# Mutating a minibinder against a putative glutamine amidotransferase

The target is a putative glutamine amidotransferase, or possibly one domain of it.

Target sequence: MHSPLIGVSTYMETDVRWGVWQHQAAVLPAGYHRLVQRAGGTALLLPPDADERAREIVSRLDGLVLSGGPDVEPARYGVGPEPECGPPDPARDAWELALARAALEQRVPVLGICRGMQILNVLLGGTLVQHLEGHRGEPGVFAEHAVRPVAGTRLAAILPEPVTVPTYHHQAVARVAAGLVPGAHAEDGTVEALELPPGEHPFALAVQWHPEEGRDVRVMRALVDAARAGTHTGPGPEARAAASPSPAAG

Starting binder sequence: SSDDDNENYIQILRFVLFSARYQYEYEKLTPKMRKDLEKAIKIVEKALAKGKISKKEFEKVVKEALRFFKKYRPAQYEGLSFLIELRLEANRR

A model of the two together, with the target as the first chain:
């Protein structure tokens, strides 16, 4: 029995320091790979690359995690930037949209975390609130809030009771993309999880909070379990080739 | 087989119906948008009630049901069309 190979998208930071060194580096908060490991998967870091590489890379994965990060470029959901929108990372946006699209096309299980949820929503035509209050602590300090699963969803099967989770975000889903299902809400009504129904994809789930900063492995374990199930019956090359790389909306 | 095709068409129409009902229930709609969406919902409901749907009927029903999205929500129309196409491709395996 082989551990599923789970790719995790990384940050690209301009000023990373260790010892005497100071470099641009691909980095990932350690909570992500540790959560994959605790859930029974093998973590593989996916630094930003050219969009056309996404289909090949995803074809070699058993599952995909889209990590947190900077705000998504507002033009990608059809609006101009508001003053509170942080500086975008267009290369990460393009790369992670391409990864997400490839995972949907190739039926590879995918989990979006924080920004990763927003990427999935935007990919499928949804929009974002560019600024809200109450969903983070002081700069660099995670807050906690309750999320309430929506009955009948995959998320509710994973988390059957309300749960207190680490939260750090100032943007959120505004218009949910058609076809996505809200799986959880915060007390203020903010959408905290989105998913595709099981009939539409083997596993496509996203959460707005930060499970990698907590101890609850259940969401990541669900991804790893779906990835393990898929290793026996993965999509054939013809199915992937038939899914033309001509993307619809970005 | 034709039974597999019909079942897949039914499942896709249920997915479209869900998406339309979500817009109707949770989105802010003008009276005109609401009326157009009610029409889309009724078209899908009528097709689902038949239980058997030819490819030609399926394509017509989906086109009519997605008119709301194409007119008022073009980005969501493209996303939903993408998901429908993936479902059709998956069925052929």
């Amino acid at each position: 029995m082989h551990s599923p190979l789970i790719g995790v998208s990384t940050y690209m930071e301009t000023d990373v320091r260790w010892g005497v060194w100071q470099h641009q580096a691909a980095v990932l908060p350690a909570g992500y790979h540790r959560l994959v490991q605790r859930a029974g998967g093998t973590a593989l870091l996916l630094p930003p690359d050219a969009d056309e590489r996404a289909r090949e890379i995803v074809s070699r994965l058993d599952g995909l995690v889209l990590s947190g990060g900077p705000d998504v470029e507002p033009a990608r959901y059809g609006v101009g930037p508001e003053p509170e929108c942080g500086p975008p990372d267009p290369a990460r946006d393009a790369w992670e949209l391409a990864l997400a699209r490839a995972a949907l096309e190739q039926r590879v299980p995918v989990l979006g975390i924080c920004r990763g949820m927003q990427i999935l929503n935007v990919l499928l035509g949804g929009t974002l609130v560019q600024h809200l209050e109450g969903h983070r602590g002081e700069p660099g300090v995670f807050a906690e809030h309750a999320v309430r699963p929506v009955a009948g969803t995959r998320l509710a099967a994973i988390l059957p009771e309300p749960v207190t989770v680490p939260t750090y975000h100032h943007q959120a889903v505004a218009r949910v993309a058609a076809g996505l299902v809200p799986g959880a809400h915060a007390e203020d009504g903010t959408v905290e999880a989105l998913e595709l129904p099981p009939g539409e994809h083997p596993f496509a789930l996203a959460v707005q909070w930060h499970p990698e900063e907590g101890r609850d492995v259940r969401v990541m374990r669900a991804l790893v379990d779906a990835a393990r199930a898929g290793t026996h019956t993965g999509p054939g090359p013809e199915a992937r080739a038939a899914a033309s790389p001509s993307p619809a909306a970005g | 087989s034709s039974d597999d095709d019909n079942e897949n068409y039914i499942q896709i129409l249920r997915f479209v119906l869900f998406s339309a009902r979500y817009q109707y229930e949770y989105e802010k709609l003008t009276p005109k948008m609401r009326k157009d969406l009610e029409k889309a919902i009724k078209i899908v409901e009528k097709a689902l009630a038949k239980g058997k749907i030819s490819k030609k009927e399926f394509e017509k029903v989906v086109k009519e049901a997605l008119r709301f999205f194409k007119k008022y929500r073009p980005a969501q129309y493209e996303g939903l069309s993408f998901l429908i196409e993936l479902r059709l491709e998956a069925n052929r395996r």

Nothing here is measured experimentally; all structures and binding effects are computational predictions.

## Round 1: F15R+Y22V+Q76Y

Problem: In the binder's first helix, F15 lies against target G179, P197 and E200, and Y22 against target V176 and P182. In its fourth helix, Q76 touches target G125, R175, A177 and A178 and hydrogen-bonds to the target's V176 backbone. What is your call on F15R+Y22V+Q76Y: keep, cut or indifferent?

Solution: Cut; predicted binding worsens sharply. The variant cannot be placed reliably on the target, so its contacts are unknown. Removing aromatic rings from the first helix while replacing a hydrogen-bonding glutamine may cost too much at once, but no single mutation can be blamed. The starting design remains the incumbent.

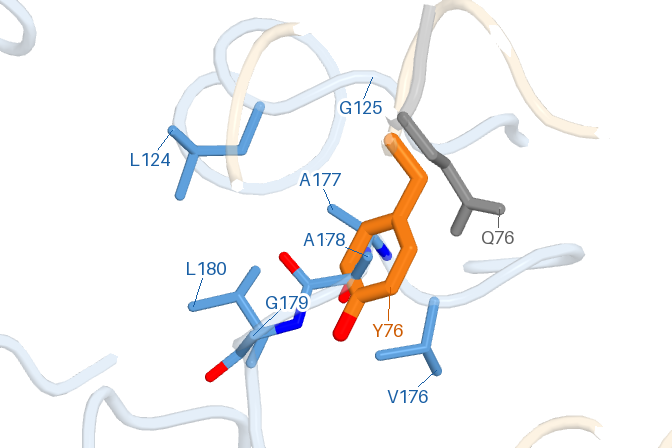
Q76Y laid onto the earlier pose near target G125 and V176 to L180, with the old side chain gray, the new one orange and target residues blue. These views use one predicted model apiece and draw its polar contacts as dashes; some don't hold up in repeat predictions, and the text doesn't count them.

## Round 2: F15L+L83F+E89I

Problem: Binder F15 covers target G179, P197 and E200. In the fourth helix, L83 meets target L124 and L196, while E89 has no lasting contact. Does F15L+L83F+E89I compromise predicted binding relative to the incumbent?

Solution: Yes, it does, and the incumbent stays. L15 reaches only target A178, F83 adds target G179 and E200, and I89 remains uninvolved. The binder shifts, gaining some contacts, but its F18 leaves target V181 and its S19 loses a hydrogen bond to the target's G179 backbone. Shrinking one hydrophobic side chain while enlarging another may unseat the first helix.

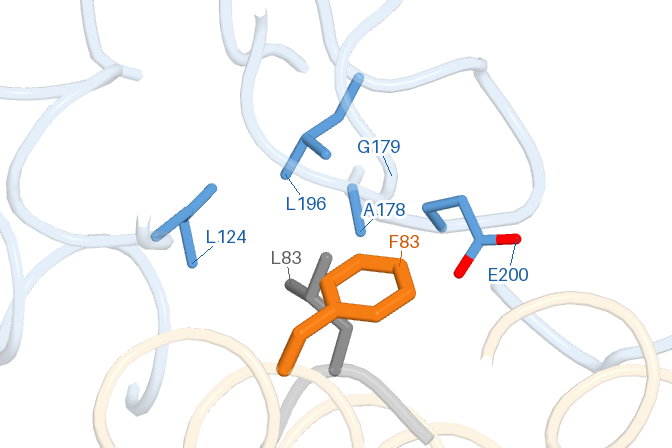
L83F with target L124, G179, L196 and E200.

## Round 3: N6S+Q76Y+A90R

Problem: Binder N6, in the first helix, has no steady partner on the target. Q76 bonds to the backbone of target V176, and A90, in the fourth helix, grazes target R107. True or false: N6S+Q76Y+A90R strengthens predicted binding.

Solution: False; predicted binding gets much weaker, and the mutations are dropped. S6 stays clear of the target, Y76 loses the V176 bond and the G125 contact, and R90 brings positive charge near target R107. Binder F15 also leaves target P197 and E200. Both the lost bond and charge repulsion are plausible causes, and this round cannot separate them.

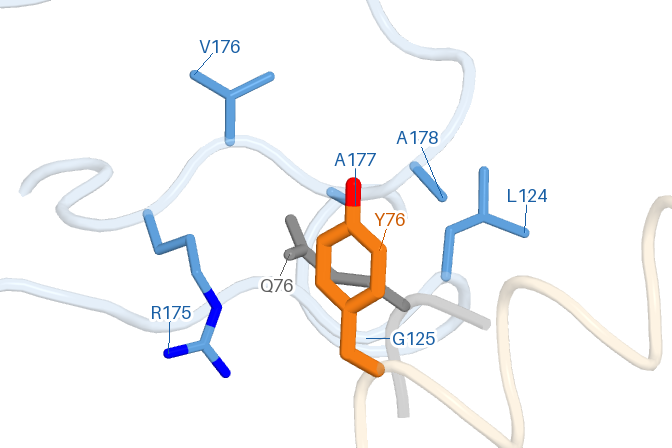
Q76Y with target G125 and R175 to A178.

## Round 4: F15Y

Problem: The ring of binder F15 rests on target G179, P197 and E200. In which direction is F15Y predicted to shift affinity?

Solution: Neither; affinity is likely unchanged, so F15 stays. Tyrosine preserves those contacts and adds a hydrogen bond to the target's G179 backbone. The ring probably does the useful work, while the new bond may only repay the cost of taking a hydroxyl out of water.

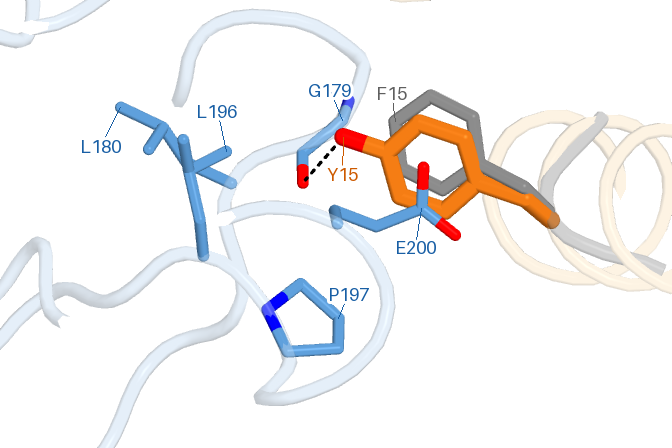
F15Y with target G179, P197 and E200.

## Round 5: A90Q

Problem: Binder A90 only just reaches R107, in a target loop. What happens to predicted binding in the A90Q variant?

Solution: It likely stays put, and the incumbent keeps A90. Glutamine leans against target R107 and hydrogen-bonds to it. A bond between flexible side chains may add little when water can satisfy both.

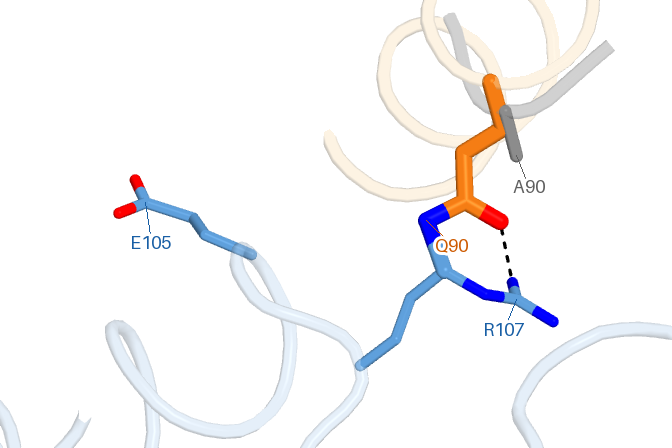
A90Q with target E105 and R107.

## Round 6: F69I+E78L+G79V

Problem: Binder F69, in the third helix, contacts target A178. In the fourth helix, E78 has no persistent contact and G79 brushes target L124. Keep, cut or indifferent on F69I+E78L+G79V?

Solution: Cut; modelled binding is far worse, and no dependable bound arrangement emerges. Valine may crowd a spot that glycine leaves open. Isoleucine and valine also branch close to the backbone, which can be awkward in helices, but the individual effects are unresolved.

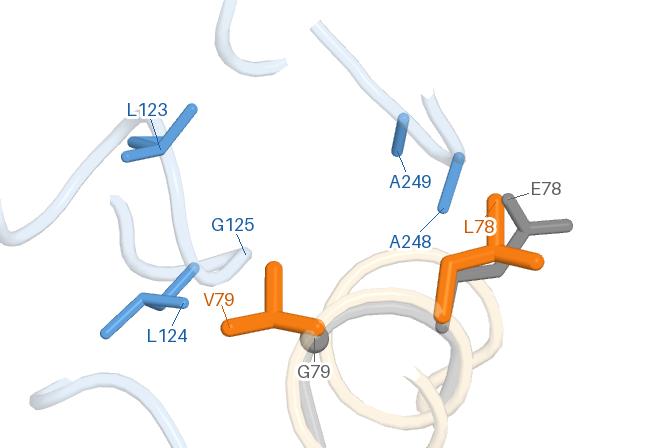
G79V and E78L laid onto the earlier pose near target L123, L124 and G125.

## Round 7: R73K

Problem: R73, in a binder loop, lies against target R175 despite their shared positive charge. Is R73K expected to compromise binding relative to the incumbent?

Solution: Yes, severely, so R73 stays. Lysine still touches target R175 with the same charge, while binder F15 loses target P197. These contacts hardly explain so large a drop. One possibility is that the flat ends of arginines can stack together in a way lysine cannot imitate.

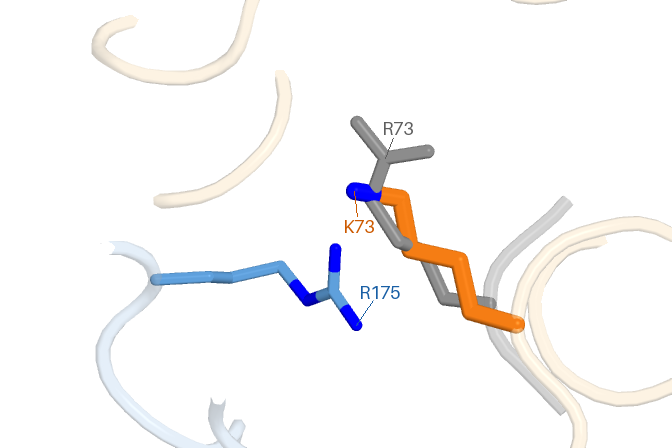
R73K with target R175.

## Round 8: F18R+A40S+A90Y

Problem: Binder F18, in the first helix, sits against target V181. A40, in the second helix, has no regular target contact, and A90 skims target R107. True or false: F18R+A40S+A90Y strengthens predicted binding.

Solution: True; predicted binding improves, and this variant becomes the incumbent. R18 contacts target P197, S40 stays off the interface, and Y90 lies against target R107. Binder R87 also adds close contact with its salt-bridge partner, target E200. An aromatic ring can pair well with arginine, and R18 offers a long reach, but the gain cannot be assigned to any one mutation.

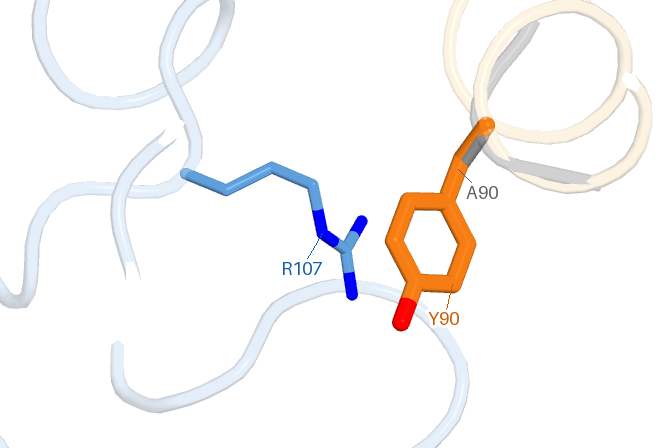
A90Y with target R107.

## Round 9: M33Q

Problem: Binder M33, in the second helix, makes no sustained contact with the target. Which way is M33Q predicted to move affinity?

Solution: Neither way; affinity likely holds level, and M33 is retained. Glutamine does not engage the target either, which probably explains why the added polarity matters so little.

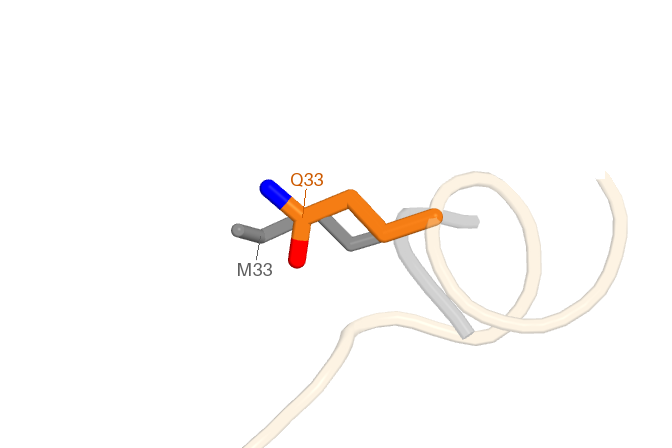
M33Q, with no target residue close enough to be drawn.

## Round 10: Q76H

Problem: Binder Q76 nestles among target G125, R175, A177 and A178, hydrogen-bonding to the target's V176 backbone. What happens to predicted binding with Q76H?

Solution: It likely falls steeply, so Q76 stays. Histidine keeps the same neighbours but bonds to the backbones of target G125 and A178 in place of V176. Tyrosine also loses the V176 bond in round 3, suggesting that glutamine's reach and geometry suit this site better than a rigid ring does.

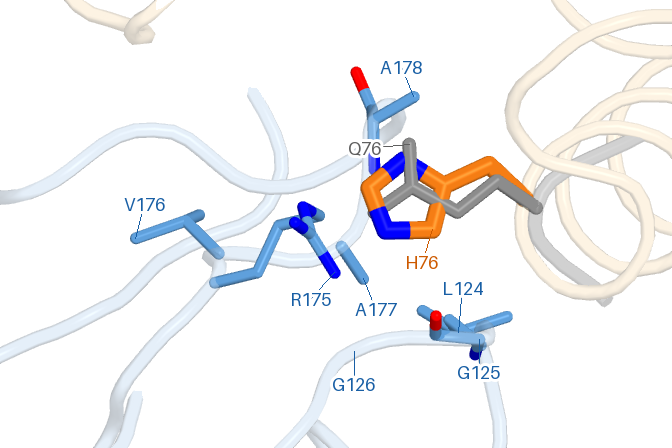
Q76H with target G125, V176 and A178.

## Round 11: F69M

Problem: The ring of binder F69 meets A178, in a target loop. What is your call on F69M: keep, cut or indifferent?

Solution: Keep; computed binding improves, and M69 joins the incumbent. Methionine still touches target A178, while binder Q76 loses contact with target A177, so the contacts offer no clear explanation. A flexible, unbranched side chain may fit here more easily than phenylalanine or the isoleucine included in round 6.

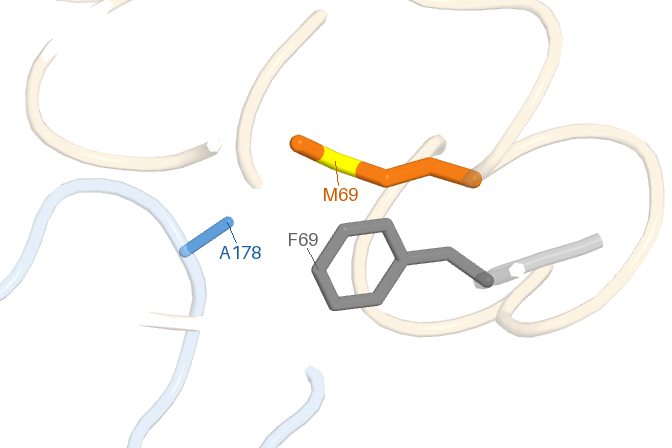
F69M with target A178.

## Round 12: G79S

Problem: Binder G79, which has no side chain, makes only glancing contact with target L124. Does G79S compromise modelled binding relative to the incumbent?

Solution: Yes, heavily, and G79 stays. Serine presses against target L124 and hydrogen-bonds to the target backbone at L123 and L124. But the binder shifts: its A75 leaves target G125, its F82 leaves target L124, and its S19 switches its backbone bond from target G179 to A178. Even a small side chain seems to displace the fourth helix, consistent with the valine-containing variant of round 6.

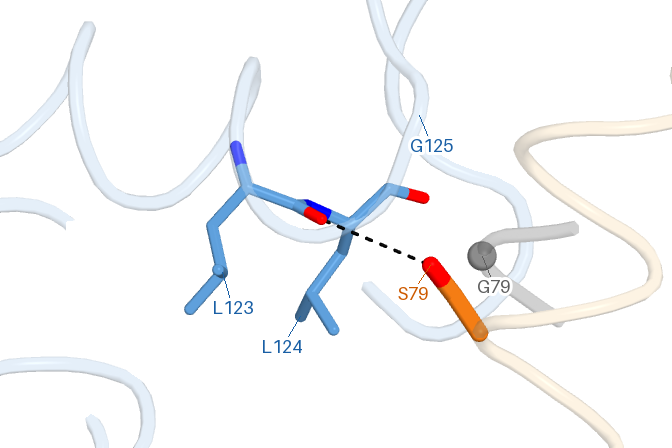
G79S with target L123, L124 and G125.

## Round 13: F82W

Problem: Binder F82, in the fourth helix, covers a helical patch formed by target R101, L104, E105 and L124. True or false: F82W strengthens predicted binding.

Solution: False; predicted binding is essentially unchanged, and F82 is retained. Tryptophan touches the same residues. The patch apparently has room for a larger ring but offers it nothing extra.

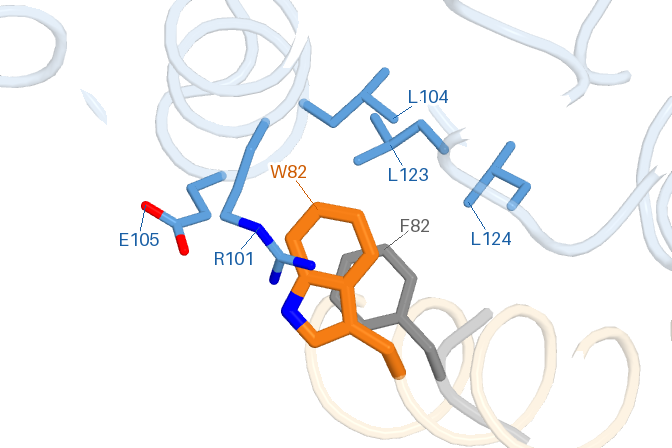
F82W with target R101, L104, E105 and L124.

## Round 14: E27R

Problem: E27, in a binder loop, touches target R175 and forms a salt bridge with it. In which direction is E27R expected to shift affinity?

Solution: Downward; affinity likely drops a long way, so E27 stays. Arginine still touches target R175, but like charges replace the salt bridge. Despite some new contacts elsewhere, binder F15 loses target P197 and binder S19 loses its bond to target G179. With binder R73 also beside that target arginine, the acid probably supplies needed charge balance.

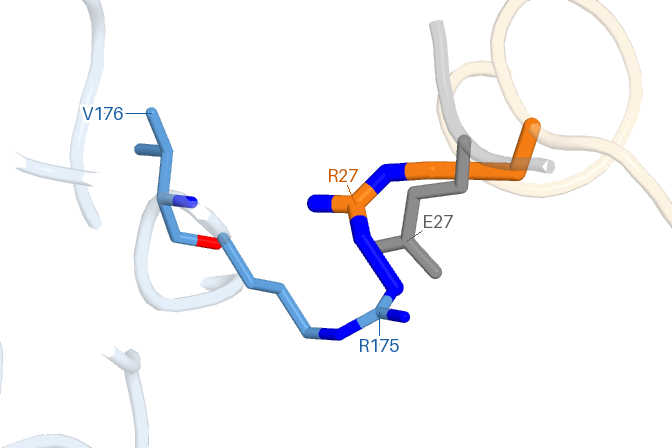
E27R with target R175 and V176.

## The resulting design

The best design carries F18R+A40S+F69M+A90Y, from rounds 8 and 11. It is predicted to bind far better than the starting design, with a confidently modelled interface. In this model, binder R18 touches target V181 and hydrogen-bonds to the target backbone at G179 and L180.

Final binder sequence: SSDDDNENYIQILRFVLRSARYQYEYEKLTPKMRKDLEKSIKIVEKALAKGKISKKEFEKVVKEALRFMKKYRPAQYEGLSFLIELRLEYNRR

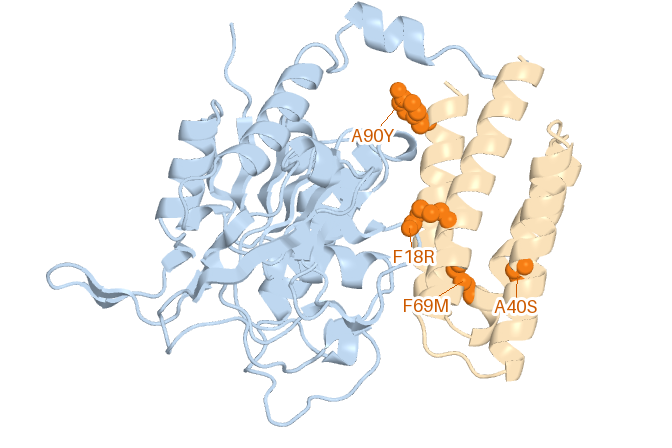
The whole final complex, with the target pale blue, the binder pale orange and side chains that differ from the start as orange spheres.

## What this target wants from a binder

The predictions favor a binder that grips the target's R175 to P182 stretch and the patch around L104 and L124, mainly through its first and fourth helices. On the binder, they favor glutamine at 76 to bond with the target's V176 backbone, glycine at 79 for close approach, and methionine at 69 against target A178. Beside target R175, they favor an acid at 27 and arginine over lysine at 73.

Binder positions 15 and 82 suit aromatic rings, with tyrosine and tryptophan respectively tolerated. R18 and Y90 are supported only as a package with S40. Binder S19, Y22, L80, L83, L86 and R87 supply further hydrogen bonding, hydrophobic contact and a salt bridge, though none is tested alone.

The predictions argue against rings at binder position 76, added bulk at 79 and positive charge at 27. They also discourage chasing hydrogen bonds for their own sake: the new ones at 15, 76, 79 and 90 bring no predicted gain in binding.